# A nanobody on the helical face of an archaeal ferredoxin domain

## The covered surface

The surface covered by the binder was a compact, largely apolar patch formed by two helical segments and the loops beside them. Proline, alanine, methionine, leucine and isoleucine side chains supplied most of it, with a lysine and a tyrosine at one edge and a histidine at another. The target was a 4Fe-4S ferredoxin iron-sulfur binding domain-containing protein from Archaea, a member of a family whose cysteines hold iron-sulfur clusters used in electron transfer. The binder was a nanobody, a single antibody domain with three variable loops, CDR1 to CDR3. Every structure and every binding result described here was computed by a model; none was measured.

Target sequence: MMPRPVVIEDLCKGCGLCIGICPVNAMHKAGKYDKPLLTITGQKFNNQGYPVVEVVEPADRCTGCLLCEHICPDLAIYVKK

Starting nanobody sequence: EVQLVESGGGLVQAGGSLRLSCAASGFTSDDGFTTWYRQAPGKEREWVAAIVRDVNTWYADSVKGRFTISRDNSKNTVYLQMNSLKPEDTAVYYCNVKVAIRRGSSEEYWGQGTQVTVSS

Structure prediction before any mutation:
């Protein structure tokens, strides 16, 4: 099973730290991918009113590195293997 | 304290090889995402190669097939092996590491840069 990030939306406070550390996002910025892996669209909000991080398909671009899981202060993202 | 120390630059003839090293201290570089950048005089800095863990690598099209990024965790060091060097590879090469130092906190570290000069 390929690794993929999973967001627990009601825990996410939209801080963007996972977006900033994700290697796939960095490589998207560098032109290696057409789309990021993790983003905030500003169109989806949780029950507390925070904009939430969304996983952009195809999610199998995830390297399984766990950096997003380790950095999240709200325990709102993990990597499913 | 945290340091990134680059080494291995120098003057080489076109077609030659160099190996750059990015040695980390004060943190485990495998807990981060390492990127080599380069900047030639009068040009914007551009990424060259990147690695996460030991196996996930990326290369700029201009260096693919000629450069290889790798990690030696026993030395906490990332390498950039540069083969078939061309004059357009002349630049200062920088090592960058982004690391999650704890929950809610990340750091970005840069090395000092090492000069690579490829003569025709």
């Amino acid at each position: 099973m390929m690794p993929r990030p999973v967001v627990i939306e009601d825990l996410c406070k939209g801080c963007g730290l996972c977006i900033g550390i994700c290697p796939v996002n960095a490589m998207h910025k560098a032109g290696k991918y057409d789309k990021p892996l993790l983003t905030i669209t500003g169109q989806k909000f949780n029950n507390q009113g925070y904009p939430v991080v969304e996983v952009v398909e195809p999610a199998d671009r995830c390297t399984g590195c766990l950096l997003c899981e380790h950095i999240c202060p709200d325990l709102a993202i993990y990597v499913k293997k | 304290e945290v340091q990134l120390v680059e080494s291995g630059g120098g003057l080489v003839q076109a077609g030659g090889s160099l190996r750059l090293s990015c040695a980390a201290s004060g943190f485990t570089s495998d807990d981060g995402f390492t990127t080599w950048y380069r900047q030639a005089p009068g040009k914007e800095r551009e990424w060259v190669a990147a690695i996460v863990r030991d196996v996930n690598t990326w290369y700029a099209d201009s260096v693919k097939g000629r450069f290889t990024i790798s990690r030696d965790n026993s030395k906490n060091t990332v390498y950039l092996q540069m083969n078939s060097l061309k004059p357009e590879d002349t630049a200062v090469y920088y090592c960058n590491v982004k690391v999650a130092i704890r929950r809610g906190s990340s750091e970005e570290y840069w090395g000092q840069g090492t000069q690579v000069t490829v003569s025709s």

Residues were numbered sequentially along each chain as shown, not by an antibody scheme.

In the starting model, the binder's F33 (CDR1) sat on the target's P23 and A26. From CDR2, V52 lay against P23, T63 and C65, R53 hydrogen-bonded to the backbone of C65, and W58 covered P23, M27 and T63 while bonding to Y33. Framework residue W47 rested on M27, A30 and K32, and D61 formed a salt bridge with K32. In CDR3, A100 touched I71, R103 touched L75, and G104 paired backbone to backbone with I71. Each mutant below was compared with the template, meaning the best design up to that point.

## The CDR1 contact and the CDR2 strand

The first mutant carried F to T at position 33, where the template's F33 packed against the target's P23 and A26. Following this mutation, the binder was predicted to bind the target much less tightly, and the template was kept. The model gave no reliable placement for T33, so its contacts cannot be described. The likely reason is that threonine is too small and too polar to replace an aromatic ring on an apolar surface.

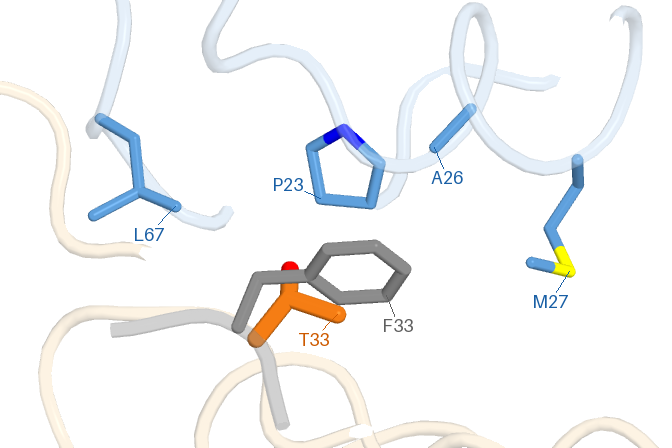
Close-up of F33T laid onto the earlier design's pose, with the old side chain in gray, the new one in orange and the target's P23, A26, M27 and L67 in blue. Only one of the repeated predictions is pictured each time, with dashes for its possible hydrogen bonds; the text counts only contacts that most of the models share.

The second mutant combined N to I at position 56 in CDR2 with S to K at position 106 in CDR3. N56 had touched the target's T63, while S106 had made only marginal contact with I21 and I71. Against the target, this entry was predicted to be a regression from the template, which stayed in place. I56 still met T63, and K106 now lay on G20, I21 and I71 and bonded to the backbone of G20. The added contacts do not explain the loss, and the pair was not separated; a charged lysine beside isoleucines may have been unfavorable.

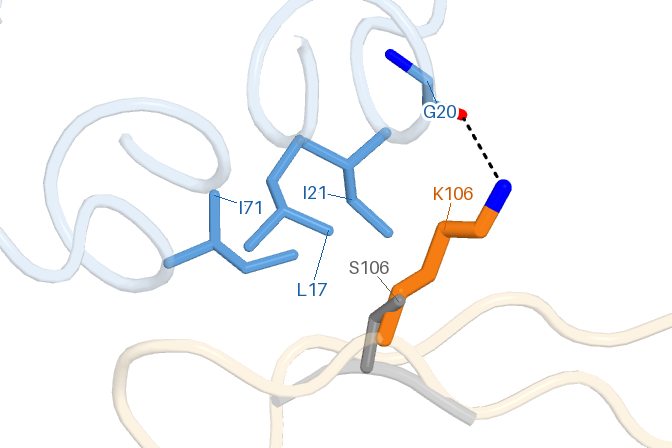
Close-up of S106K beside the target's L17, G20, I21 and I71.

The third mutant changed R to L at position 53, where R53 had packed on the target's C65 and hydrogen-bonded to its backbone. When the mutation was introduced, the modelled complex with the target was far weaker, so R53 was retained. No dependable pose emerged for L53. Leucine has no polar group in its side chain, so the bond to C65 could not have been kept, which probably contributed.

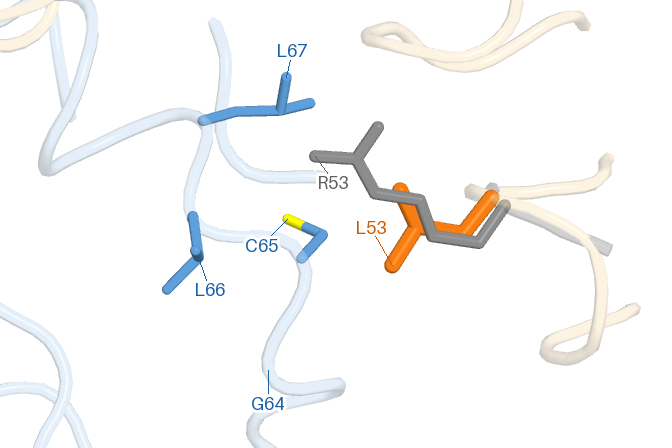
Close-up of R53L laid onto the earlier design's pose, with the target's G64, C65, L66 and L67.

The next mutant replaced V with R at position 52, a CDR2 residue that had packed against the target's P23, T63 and C65. Following V52R, the binder was predicted to bind the target far less tightly, and the mutation was dropped. The model did not settle on a placement for R52. A long, charged side chain was probably a poor substitute for a compact apolar one here.

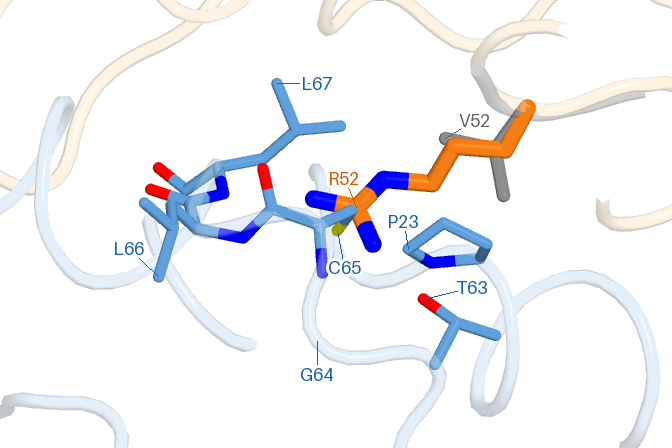
Close-up of V52R laid onto the earlier design's pose, with the target's P23, T63, G64, C65, L66 and L67.

Position 33 was then changed from F to W, again starting from the phenylalanine that covered the target's P23 and A26. Against the target, the F33W entry was predicted to show no real change from the template, and F33 was kept. W33 held P23 and A26, added M27, and hydrogen-bonded to the backbone of I21. Elsewhere, the binder's W58 gave up P23 but reached K32, and R103 reached C72 and P73. A second large aromatic side chain evidently suited the site, though its extra contacts brought no predicted gain.

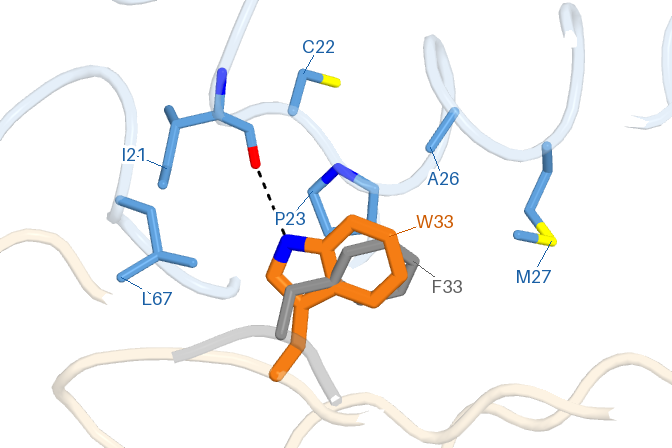
Close-up of F33W with the target's I21, C22, P23, A26, M27 and L67.

Another mutant took R to V at position 53, removing the same arginine that had packed on and bonded to the target's C65. When V53 was introduced, the predicted complex with the target was much weaker, and the template was unchanged. Once more the model offered no confident position for the new side chain. Valine, like leucine, cannot form the side-chain hydrogen bond, which is consistent with a need for a polar group here.

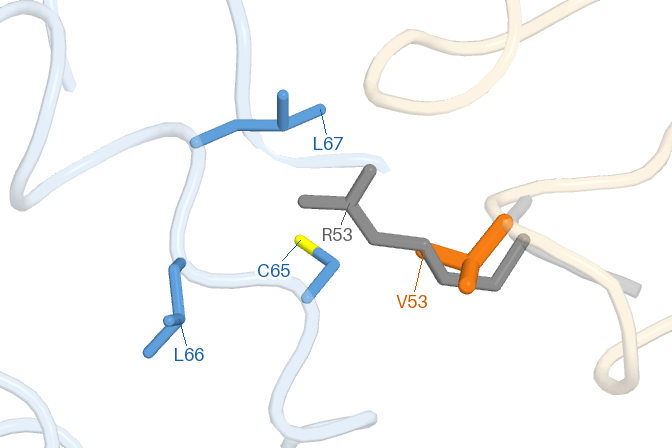
Close-up of R53V laid onto the earlier design's pose, with the target's C65, L66 and L67.

The following mutant carried F to A at position 33, cutting back the ring that had rested on the target's P23 and A26. Following F33A, the binder was expected to bind the target far less tightly, and F33 remained. No trustworthy pose was obtained for A33. Alanine is apolar but small, so lost bulk is the likeliest cause.

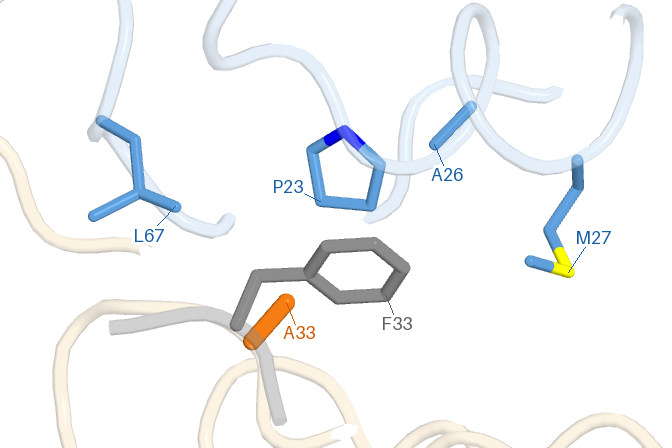
Close-up of F33A laid onto the earlier design's pose, with the target's P23, A26, M27 and L67.

## The CDR3 tip

Two neighboring CDR3 regions were changed together in the next mutant: A to V at position 100 and S to D at position 105. A100 had packed on the target's I71, and S105 had only grazed that residue. Against the target, this entry was predicted to be an improvement on the template, and both mutations were carried forward. V100 now met I21, L67, H70 and I71, while D105 still made only slight contact with I71. The binder's R103 also reached C72 and P73. The larger apolar side chain at 100 offers a plausible reason, but the two mutations were never tested apart.

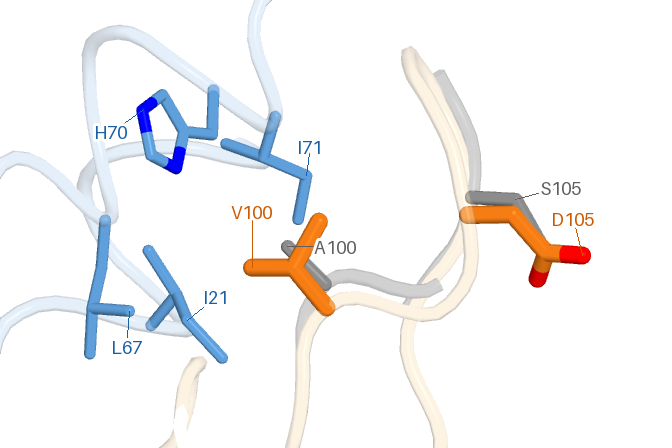
Close-up of A100V and S105D with the target's I21, L67, H70 and I71.

On this new template, R to G at position 53 was combined with S to L at position 106. R53 had held the backbone of the target's C65, and S106 had lain loosely near I21 and I71. When both were introduced, the modelled complex with the target was no different, and neither was kept. G53 made no steady contact, whereas L106 packed on I21 and I71. The binder's K98 gained a bond to the backbone of G20, but W58 lost its packing on Y33 and V100 lost L67. A benefit at one position may have offset a cost at the other, which this pair alone could not show.

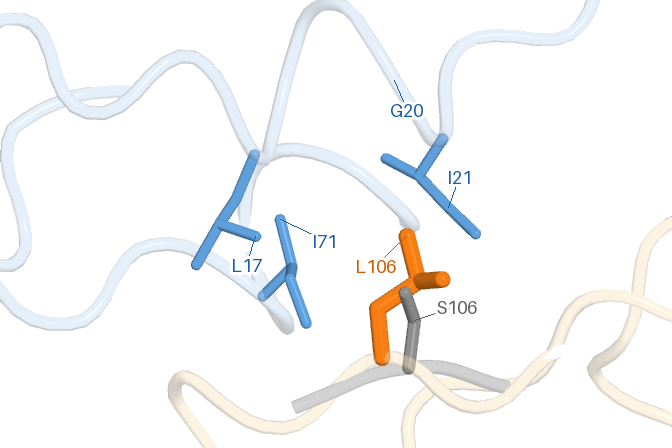
Close-up of S106L with the target's L17, G20, I21 and I71.

S to L at position 106 was next made alone, with R53 intact and the same loosely placed serine as the starting point. Following S106L, the binder was predicted to bind the target more tightly, and L106 entered the template. It packed on the target's G20, I21 and I71; K98 again bonded to the backbone of G20, and V100 again gave up L67. An apolar side chain probably suited the isoleucines better than serine did. The comparison also suggests that R53G had cancelled this gain in the preceding pair.

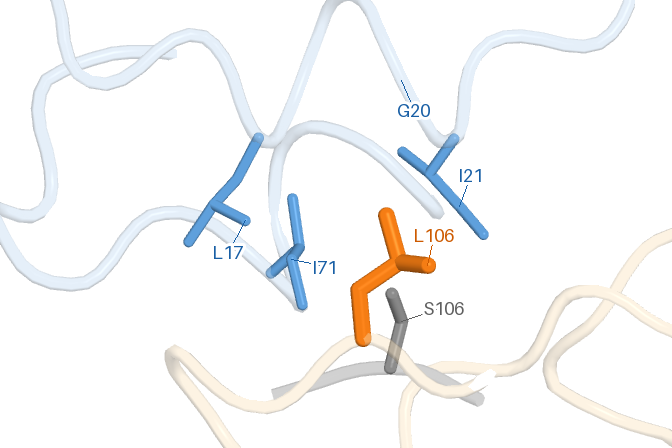
Close-up of S106L as a single mutation, with the target's L17, G20, I21 and I71.

## The CDR2 edge and its neighbors

The next mutant changed W to V at position 58. In the template, W58 spanned the target's P23, M27, Y33 and T63 and hydrogen-bonded to Y33. Against the target, the W58V entry was predicted to be a severe regression from the template, and W58 was retained. V58 kept no steady contact, the whole pose shifted, and the binder's A50 and N56 lost M27 and T63. Valine is much smaller than tryptophan and cannot hydrogen-bond through its side chain, so both losses probably mattered.

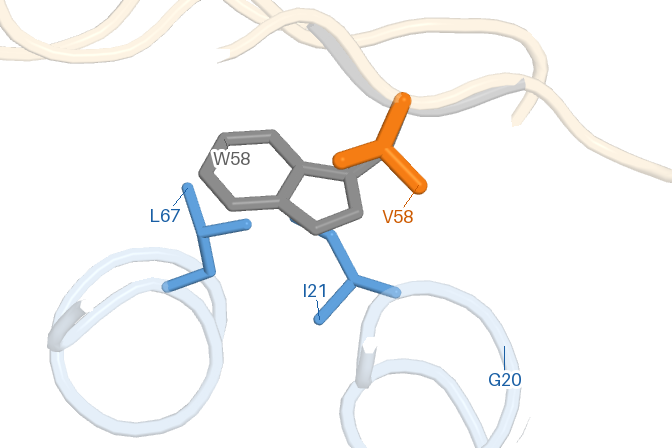
Close-up of W58V, with the old binder laid onto the new pose and the target's G20, I21 and L67 drawn.

F to E at position 33 was then paired with Y to I at position 59. F33 had covered the target's P23 and A26, while Y59 had bonded to K32 through its own backbone. When the pair was introduced, the predicted complex with the target was far weaker, and neither mutation was kept. E33 only brushed I21, C22 and P23, whereas I59 preserved the backbone bond to K32. Contacts from the binder's A50, V100 and L106 also thinned. Placing a negative charge on an apolar patch is the likelier problem, although the pair was not separated.

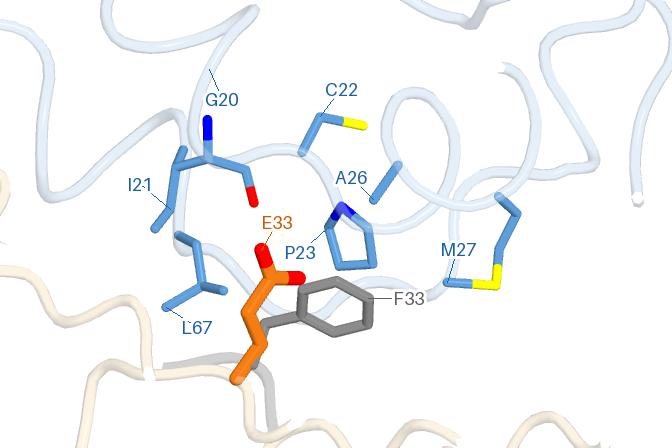
Close-up of F33E with the target's G20, I21, C22, P23, A26, M27 and L67.

At position 56, N was replaced by P; the asparagine had packed on the target's T63. Following N56P, the binder was predicted to bind the target more tightly, and P56 was carried forward. The proline itself made no steady contact. Around it, R53 gained a bond to H70 and W58 extended to V24 and K32, while A50 lost M27, Y59 lost its backbone bond to K32, and D61 lost its salt bridge with that lysine. Proline restricts the backbone, which may have favored the new arrangement, but the contacts do not settle the matter.

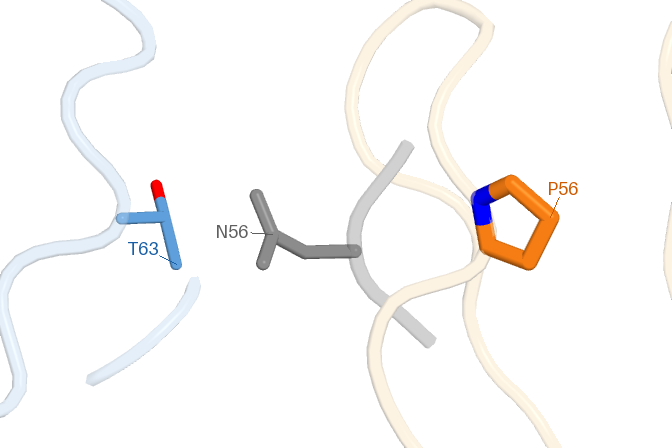
Close-up of N56P beside the target's T63.

## The CDR1 rim and the CDR3 contact

Position 33 was revisited with F to L. In the current template, F33 packed on the target's C22, P23 and A26. Against the target, the F33L entry was predicted to show no change from the template, and F33 stayed. L33 retained only P23. Leucine is apolar and fairly large, which may explain why it was tolerated where alanine and threonine were not.

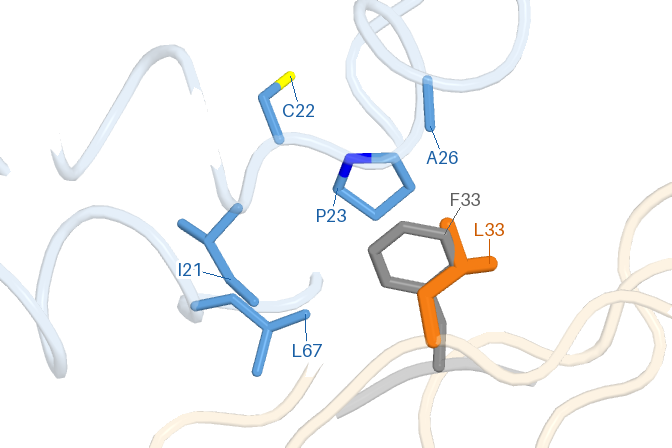
Close-up of F33L with the target's I21, C22, P23, A26 and L67.

D to Y at position 31 altered a CDR1 residue that had hydrogen-bonded to the target's H70. When Y31 was introduced, the modelled complex with the target was no different, and D31 was kept. Y31 packed on H70 instead, while the binder's R53 lost its bond to H70 and touched L67. One form of contact with the histidine seems to have stood in for another.

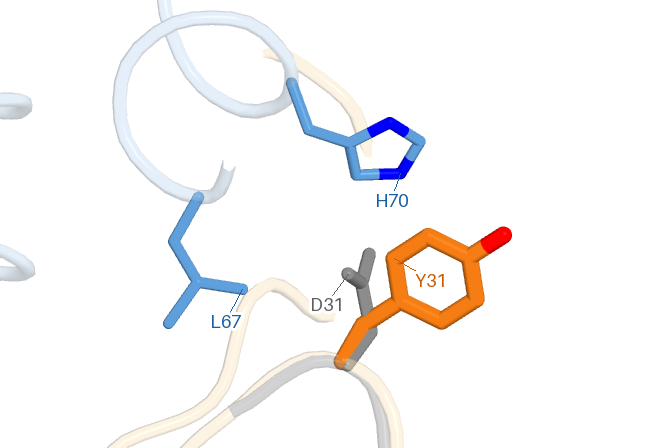
Close-up of D31Y with the target's L67 and H70.

The same aspartate, with its bond to the target's H70, was next changed from D to K. Following D31K, the binder was predicted to bind the target as tightly as the template, which was left unchanged. K31 packed on H70, and R53 packed on C65 and L67, but R103 lost its bond to the backbone of H70. That reversing the charge had so little predicted effect suggests that charge at 31 was not critical.

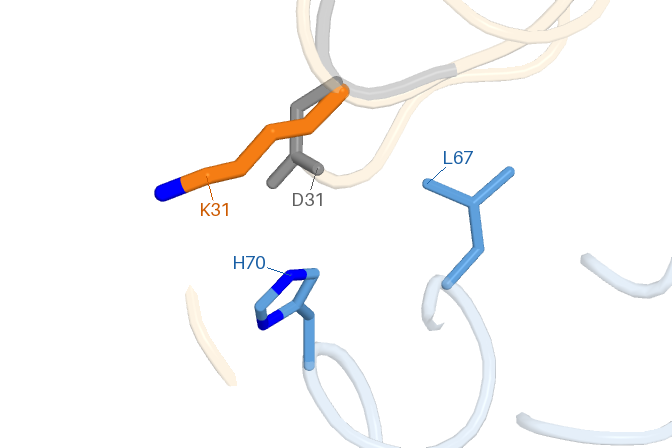
Close-up of D31K with the target's L67 and H70.

L to M at position 106 altered the leucine that packed on the target's G20 and I21. Against the target, the L106M entry was predicted to show no change from the template, and L106 was retained. M106 covered the same two residues. Both side chains are apolar and similar in size, which fits the result.

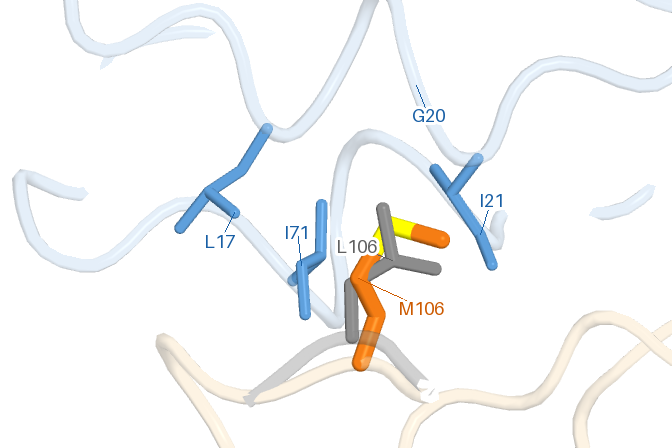
Close-up of L106M with the target's L17, G20, I21 and I71.

## The final complex

The best design was therefore the template that carried A100V, S105D, S106L and N56P together. It was predicted to bind far more tightly than the starting nanobody.

Final nanobody sequence: EVQLVESGGGLVQAGGSLRLSCAASGFTSDDGFTTWYRQAPGKEREWVAAIVRDVPTWYADSVKGRFTISRDNSKNTVYLQMNSLKPEDTAVYYCNVKVVIRRGDLEEYWGQGTQVTVSS

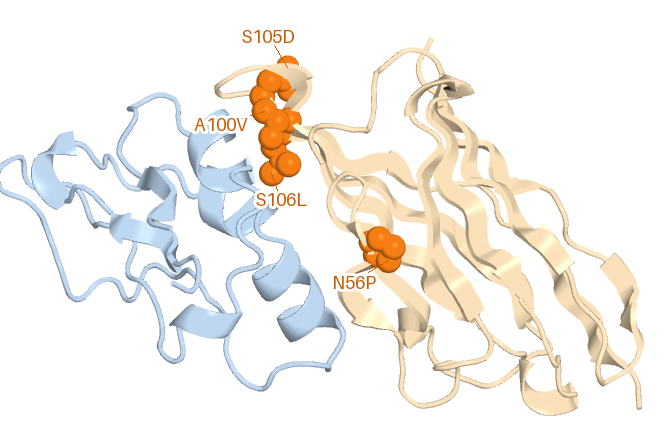
The whole final complex, with the target in pale blue, the binder in pale orange and the side chains that differ from the start shown as orange spheres.

## What this face wants from a binder

The predictions favor a broad apolar core with a few well-placed polar contacts. At position 33, facing the target's P23 and A26, they favor a large apolar side chain: phenylalanine, tryptophan and leucine performed alike, whereas alanine and threonine were far worse. Glutamate also failed badly, though alongside a second mutation. At 58, tryptophan is favored for its reach across P23, M27 and T63 and its bond to Y33; valine lost all of this. At 52, compact valine is favored over arginine.

Position 53 favors arginine, which bonded to the backbone of C65 and, in the final model, to H70. Leucine and valine were strongly disfavored there, and glycine appeared to cancel the benefit of L106. In CDR3, leucine or methionine at 106 suits the surface around G20 and I21, while lysine there remains doubtful because it was tested only with N56I. Valine at 100 is a reasonable choice beside I21, H70 and I71, but its credit is shared with D105.

Proline at 56 is favored without a clear contact-based reason. Position 31 appears permissive, since aspartate, tyrosine and lysine all reached H70 with similar predicted results. Above all, the predictions advise against shrinking the large apolar residues at 33 and 58, placing charge at 52, or replacing R53 with an aliphatic side chain.